# An antibody Fv against a bacterial secretion sorting domain

The target was a bacterial secretion system C-terminal sorting domain-containing protein.

Target sequence: MYQNYPNPFNPSTTLRYSIPKESVVKLKIYNLLGKEVASLVNNSQPAGVYKYSFDGSNLSSGIYFIYLQAGDFVQTRKMTLLK

Starting Fv: VH: EVQLVESGGGLVQPGGSLRLSCAASGFSIFDYIIHWVRQAPGKGLEWVASIFLIVSETSYADSVKGRFTISADTSKNTAYLQMNSLRAEDTAVYYCARGYPDEDTGYLHGALDYWGQGTLVTVSS VL: DIQMTQSPSSLSASVGDRVTITCRASQSIGDYLAWYQQKPGSAPSLLIYSASKLYSGVPSRFSGSRSGTDFTLTISSLQPEDFATYYCQQSYSITTLTFGQGTKVEIK

Computed backbone of the complex, before any changes:
Amino acid sequence: MYQNYPNPFNPSTTLRYSIPKESVVKLKIYNLLGKEVASLVNNSQPAGVYKYSFDGSNLSSGIYFIYLQAGDFVQTRKMTLLK
Amino acid sequence: EVQLVESGGGLVQPGGSLRLSCAASGFSIFDYIIHWVRQAPGKGLEWVASIFLIVSETSYADSVKGRFTISADTSKNTAYLQMNSLRAEDTAVYYCARGYPDEDTGYLHGALDYWGQGTLVTVSS
Amino acid sequence: DIQMTQSPSSLSASVGDRVTITCRASQSIGDYLAWYQQKPGSAPSLLIYSASKLYSGVPSRFSGSRSGTDFTLTISSLQPEDFATYYCQQSYSITTLTFGQGTKVEIK
């Protein structure tokens, strides 16, 4: 999973990841209190590179977690919304 | 000072239940993934369950799904493993350990840097 | 699921020997691999993270490397305190871990 760009972001950023083989993908965003604030992907995707725009206009400034599951791959990454 | 202290182990009959506790100090369990890892006498390490509070995820090994439940109480900074329908093969020392989840730091990458001392669970008639 | 296969299951060595332990992943896992040491009666302790990075306080005689899906732990000159069991562990999934079966290093 690539670092989101821009970071810090206001109000929008691009999330980017690649998957080497067809996988069930979950791409979700959480705040520091553990609340899911977005679910961008929840389906099977073929091998490839993917980009998604994330709009934080209705969210508070702060740190958010990007959660990516792609088959057996599960990792998280922080991003910073700075309004 | 980071510490993890397990408790609640003991002797239990097959089909019985037991709840283990993992009391953490020196860090918040909300910021980490808490794992239970067990080791049967004379055997290797087997991952059992994980709780990742930031993303509200729990995960279980196939050998314990439907019988064990991991939970946490952040006000007590303590994770729990509720073990039901216990079997002889569940006999082991149970460790709790922490993993740091942020891929961006490049540090640890989910490696388990702190472990408790373990608590023994014996399932026997 | 990701399987981790360690070899050998056990080995005998003398103080001063170079010891090599291998762990193979059943699929590509990048550098998401850790090595642990466990002495009898104690919890495991972290030696190596991210395949090759030495954890704080671990002696420099320990090193780790990766070639594809093959991971190696090396002890350059075995010391008396290094007689223990060693485990690899994948963290390709940070929520569903897998350990190798372990390698026991015994005194010859």

All structures and binding outcomes here are computational predictions, evaluated in silico rather than measured. Binder residues carry H: or L: for the heavy or light chain and are numbered sequentially along each; target residues have no prefix.

The starting design sat along the target strand running from F73 to K78. CDR-L3 paired with the backbone of V74, while CDR-H3 hydrogen-bonded to T76 and formed salt bridges with R77. CDR-H2 covered Y30, F65 and Y67, and CDR-H1 reached the loop at L32 and L33. Each design was compared with the parent sequence, meaning the best one up to that point.

## CDR-H1 and CDR-H3

With H:F30Y, the modelled interaction got stronger. The phenylalanine had rested against L32 and L33. Tyrosine kept the L32 contact and hydrogen-bonded to the backbone of L32, L33 and G34, suggesting that its hydroxyl suited the loop's exposed peptide groups. The edit was carried forward.

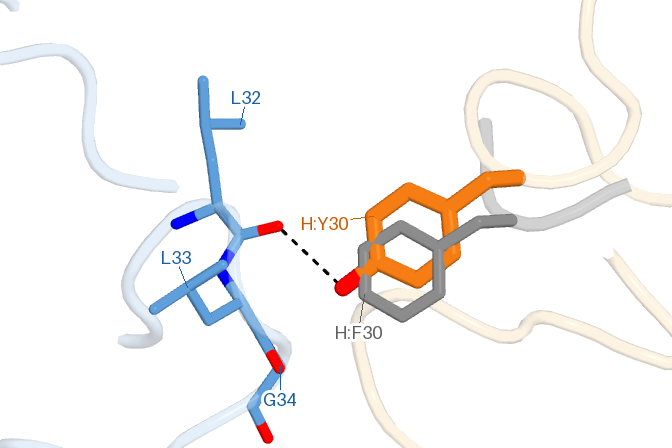
H:F30Y beside L32, L33 and G34, with the old side chain in gray, the new one in orange and target residues in blue. Each close-up shows one of several predicted models, with close polar atoms joined by dashes; the discussion ignores those that don't recur across predictions.

H:L108F, in CDR-H3, was strongly disfavored by the calculation. The leucine had no consistent target contact, and the phenylalanine only grazed Q75 and T76. Although H:Y107 gained contact with Q75, H:Y100 and H:D102 lost K78, and H:P101 lost its backbone hydrogen bond to T76. The ring apparently disturbed the loop without finding a seat.

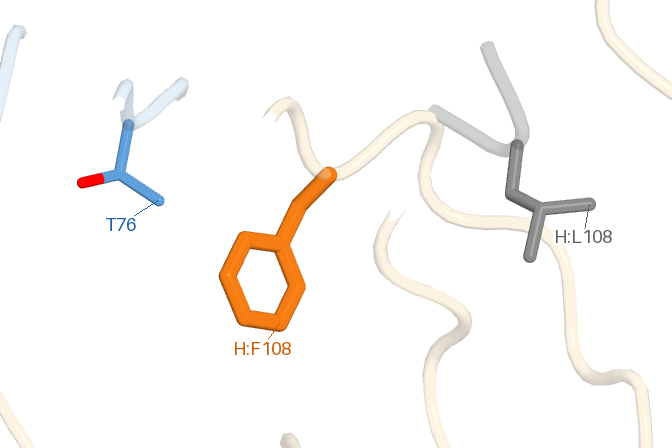
H:L108F near T76, with the old binder laid onto the new pose.

## CDR-H2 and the light-chain loops

The combination H:V55P/L:S91Y/L:S93D was computed to be highly unfavorable. In the parent sequence, H:V55 lay against Y30 and Y67, L:S91 made a backbone hydrogen bond to Q75, and L:S93 touched V74. The variant had no reliable pose, so the loss could not be traced to one edit.

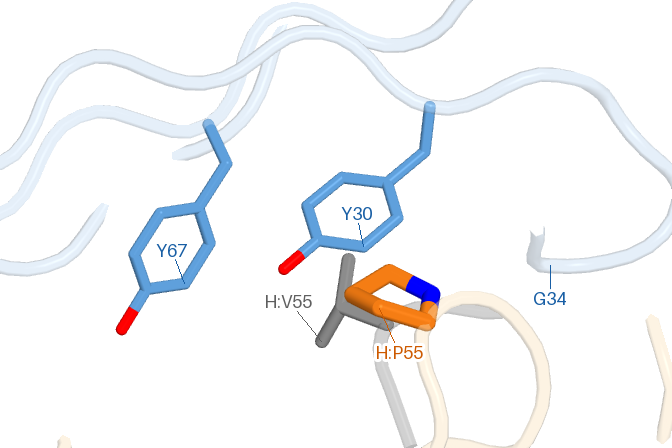
H:V55P with Y30, G34 and Y67, the variant laid onto the earlier design's pose.

For L:Q27H/L:T95G, the modelled interaction became much weaker. L:Q27 had only brushed K21 and D72, and L:T95 had brushed V74. Such marginal contacts did not explain why the variant could not be placed with confidence, though glycine may have loosened CDR-L3.

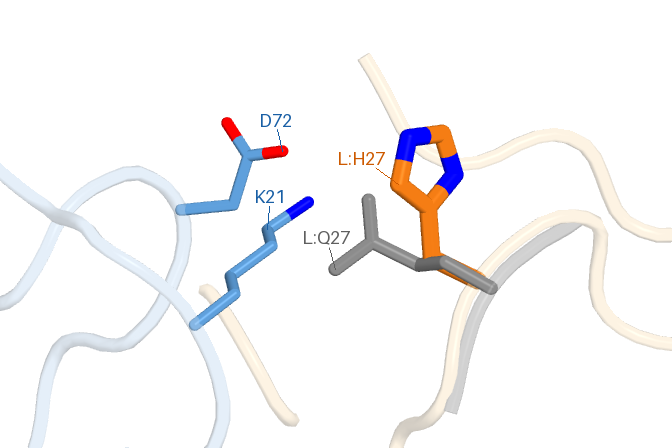
L:Q27H with K21 and D72, the variant laid onto the earlier design's pose.

## The heavy chain along T76 to K78

H:D31E/H:P101L/H:L108F was favored by the calculation and became the parent sequence. Position H:31 made no lasting contact before or after. H:L101 packed against K78, replacing the proline's contacts with F65 and T76. The pose shifted, and H:F108 now lay across F65, T76 and K78 while pairing with the T76 backbone.

H:T105 gained a backbone hydrogen bond to R77, H:G106 paired with the K78 backbone, and H:Y107 hydrogen-bonded to Q75. In exchange, H:Y100 and H:D102 left K78, and H:E103 left Q75. The phenylalanine disfavored alone thus fitted in a new context. Removing the proline may have freed the loop, but no design isolated that edit.

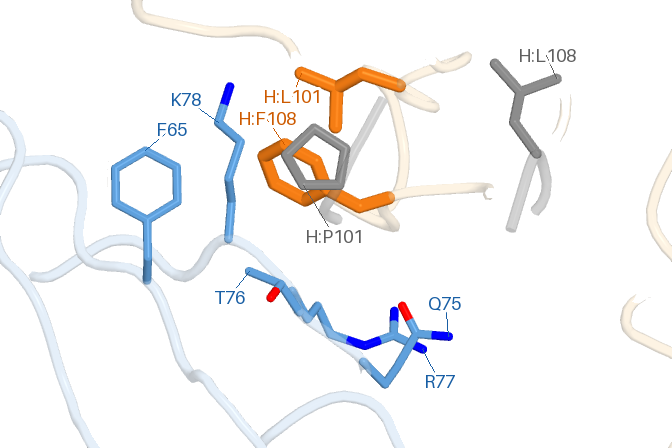
H:L108F and H:P101L with F65 and Q75 to K78, the old binder laid onto the new pose.

## Side chains along the strand and its flanks

The calculation went heavily against H:F108S/L:Y92V. It removed two rings, one covering F65, T76 and K78 and the other D72 and F73, from residues that also paired with the strand's backbone. No dependable pose remained, plausibly because smaller side chains left both patches uncovered.

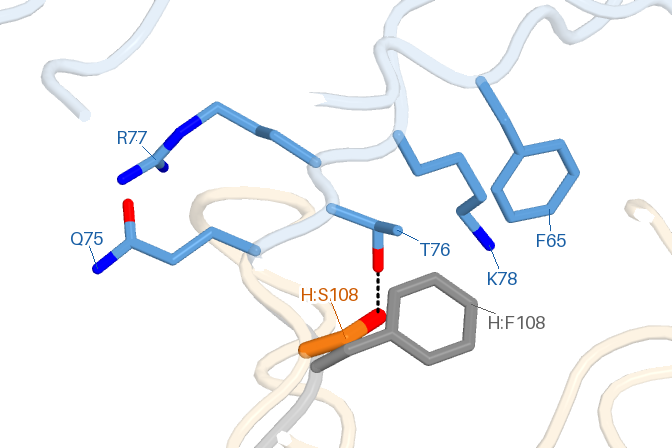
H:F108S with F65 and Q75 to K78.

H:I54L/L:Y92N made the modelled interaction far weaker. H:I54 had contacted F65, and L:Y92 had covered D72 and F73. The pose was again uncertain. Losing the tyrosine was a suspect here as in the previous design, although the altered branching at H:54 could also have mattered.

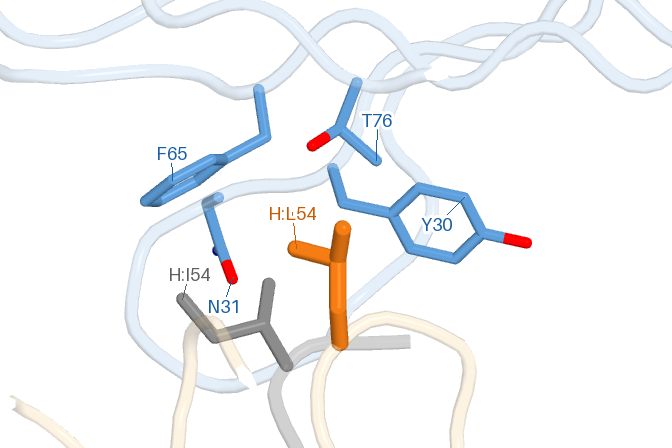
H:I54L with Y30, N31, F65 and T76.

L:S93R was computed to be unfavorable. Arginine touched V74 as serine had, and formed no salt bridge with nearby D72. Elsewhere, H:F108 gained R77 and H:E57 lost Y67. The long, charged side chain seemed to bring no useful pairing to offset its bulk.

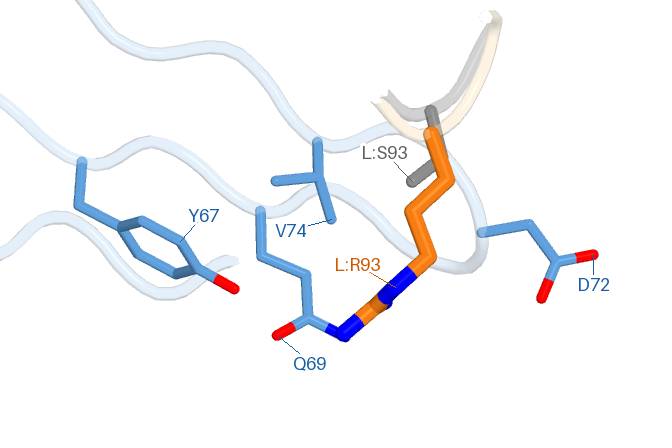
L:S93R with Y67, Q69, D72 and V74.

With H:V55I/L:Y32Q, the modelled interaction weakened sharply. Isoleucine kept the valine's contacts with Y30 and Y67, whereas glutamine gave up the tyrosine's packing against F73 and only skimmed Q75. H:Y30 gained packing with L33, and H:F108 with R77. The lost aromatic contact was the likelier cause, though it was not tested alone.

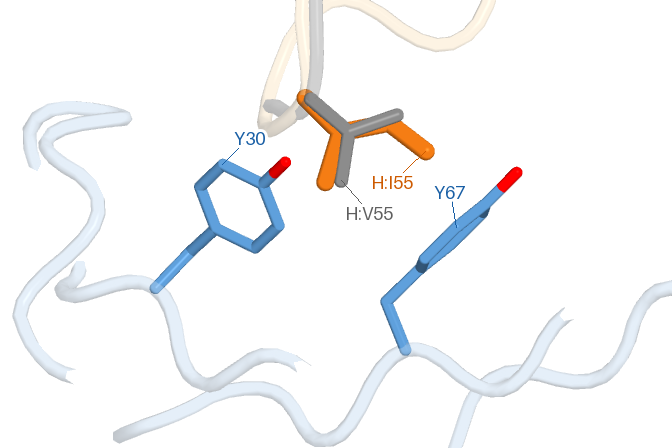
H:V55I with Y30 and Y67.

H:G106Y was disfavored by the calculation. Glycine had paired with the K78 backbone; tyrosine instead spread over F65, T76, R77 and K78 and made a backbone hydrogen bond to T76. H:E103 and H:T105 picked up hydrogen bonds to K78, but H:T105 lost its bond to R77, H:Y107 its bond to Q75, and H:F108 its contact with F65. The added ring appeared to compete with its neighbors.

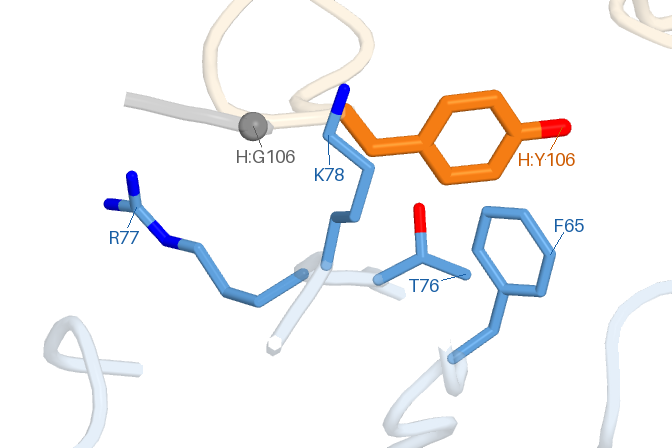
H:G106Y with F65, T76, R77 and K78.

H:Y30F/H:F108M left the modelled interaction essentially unchanged, and the parent sequence was kept. H:F30 replaced the hydrogen bonds to L32, L33 and G34 with packing, while methionine retained only the T76 contacts. H:E57 lost Y67, but new contacts from H:E31 to L32, H:F52 to Y67 and H:I54 to Y30 may have compensated.

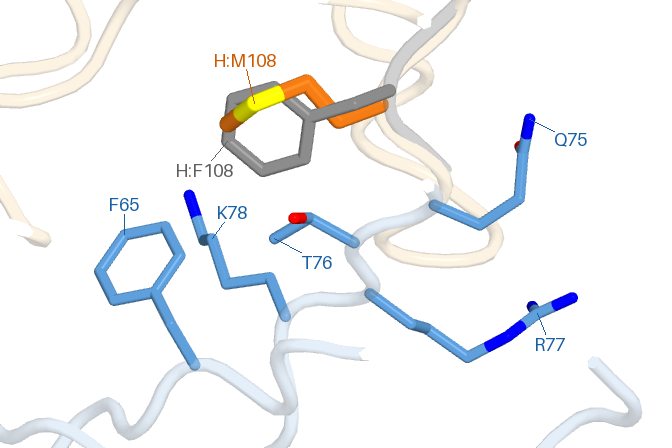
H:F108M with F65 and Q75 to K78.

## CDR-L3 at V74 and the neighboring loops

H:G106S/L:Y92Q/L:I94V was computed to be very unfavorable. All three original residues had paired with the target backbone, H:G106 at K78 and the other two at V74. The variant yielded no trustworthy pose, leaving the individual effects unresolved.

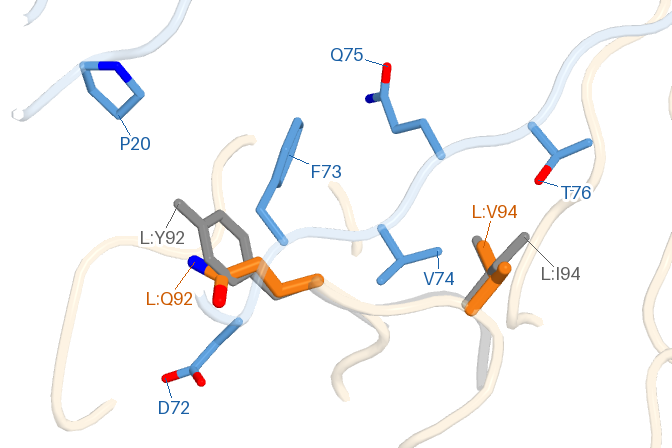
L:Y92Q and L:I94V with P20 and D72 to T76.

For L:I94V/L:T95I, the modelled interaction got stronger, and both edits were carried forward. Valine kept the backbone pairing and packing at V74 but released Q75. L:I95 just reached Y67, where threonine had made no consistent contact. H:E31 gained a salt bridge to K78, H:F52 gained Y67 and H:F108 gained R77, while H:E57 lost a hydrogen bond to Y67. The benefit may have come from the whole interface settling.

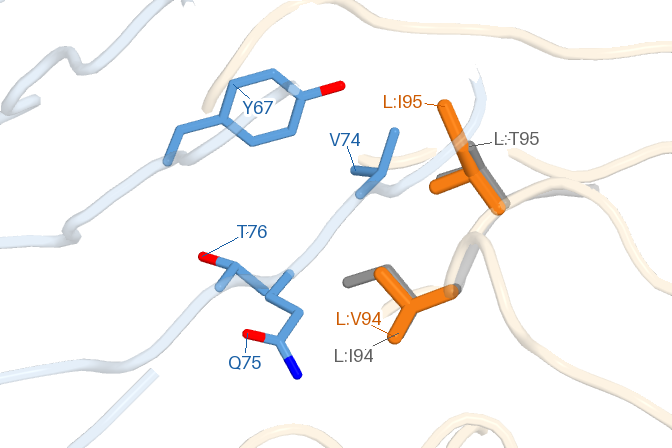
L:I94V and L:T95I with Y67, V74, Q75 and T76.

The calculation disfavored H:F108L/L:V94I. Both residues kept their backbone pairing, and isoleucine added contact with Q75 and T76. Leucine, however, packed only against T76, giving up F65, R77 and K78. That smaller footprint may have mattered, but methionine had been tolerated with a similar one, so the cause remained uncertain.

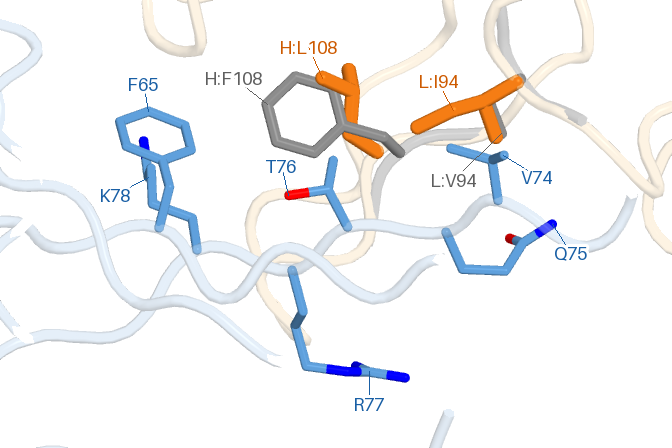
H:F108L and L:V94I with F65 and V74 to K78.

H:Y30N/H:G106N/L:Y32I left the modelled interaction much weaker. The replaced residues had held the L32 to G34 loop, the K78 backbone, and F73 and Q75, respectively. With all three sites altered, no credible pose emerged.

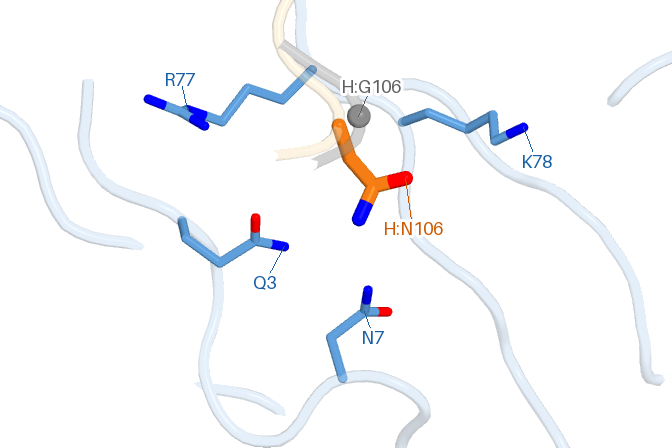
H:G106N with Q3, N7, R77 and K78.

## What the target asks of a binder

The best design carried H:F30Y/H:D31E/H:P101L/H:L108F/L:I94V/L:T95I. Its modelled interaction was far stronger than that of the starting design, and its interface was predicted with confidence.

Final Fv: VH: EVQLVESGGGLVQPGGSLRLSCAASGFSIYEYIIHWVRQAPGKGLEWVASIFLIVSETSYADSVKGRFTISADTSKNTAYLQMNSLRAEDTAVYYCARGYLDEDTGYFHGALDYWGQGTLVTVSS VL: DIQMTQSPSSLSASVGDRVTITCRASQSIGDYLAWYQQKPGSAPSLLIYSASKLYSGVPSRFSGSRSGTDFTLTISSLQPEDFATYYCQQSYSVITLTFGQGTKVEIK

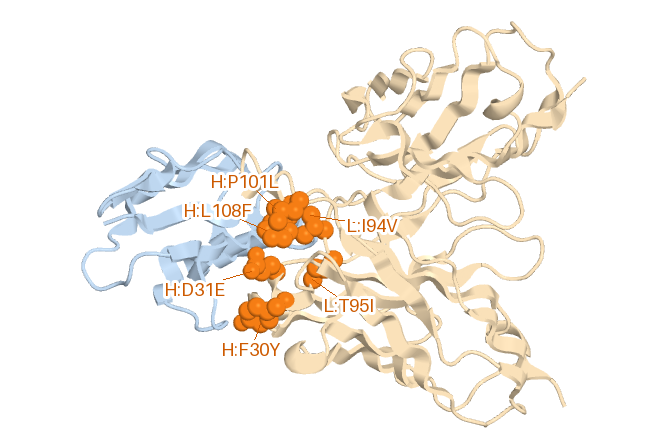
The final complex, with the target in pale blue, the binder in pale orange and side chains that differ from the start as orange spheres.

The predictions favored backbone pairing along the target strand: L:Y92 and L:V94 at V74, H:F108 at T76, and H:G106 at K78. Around it, they favored tyrosines at L:32 and L:92 against F73, and tyrosine at H:30 for the L32 to G34 loop. Phenylalanine at H:108 suited F65 and T76 to K78, but only alongside H:D31E/H:P101L. Hydrophobic H:F52, H:I54 and H:V55 covered the Y30, F65 and Y67 patch, while H:E31 and H:E103 met the charge of K78.

The calculation argued against bulk at H:106 and arginine at L:93. Every design replacing L:Y32 or L:Y92 was also strongly disfavored, though each carried other edits. Extra contacts at one residue were not enough, so the predictions favored edits that preserved or extended the pairing along the strand.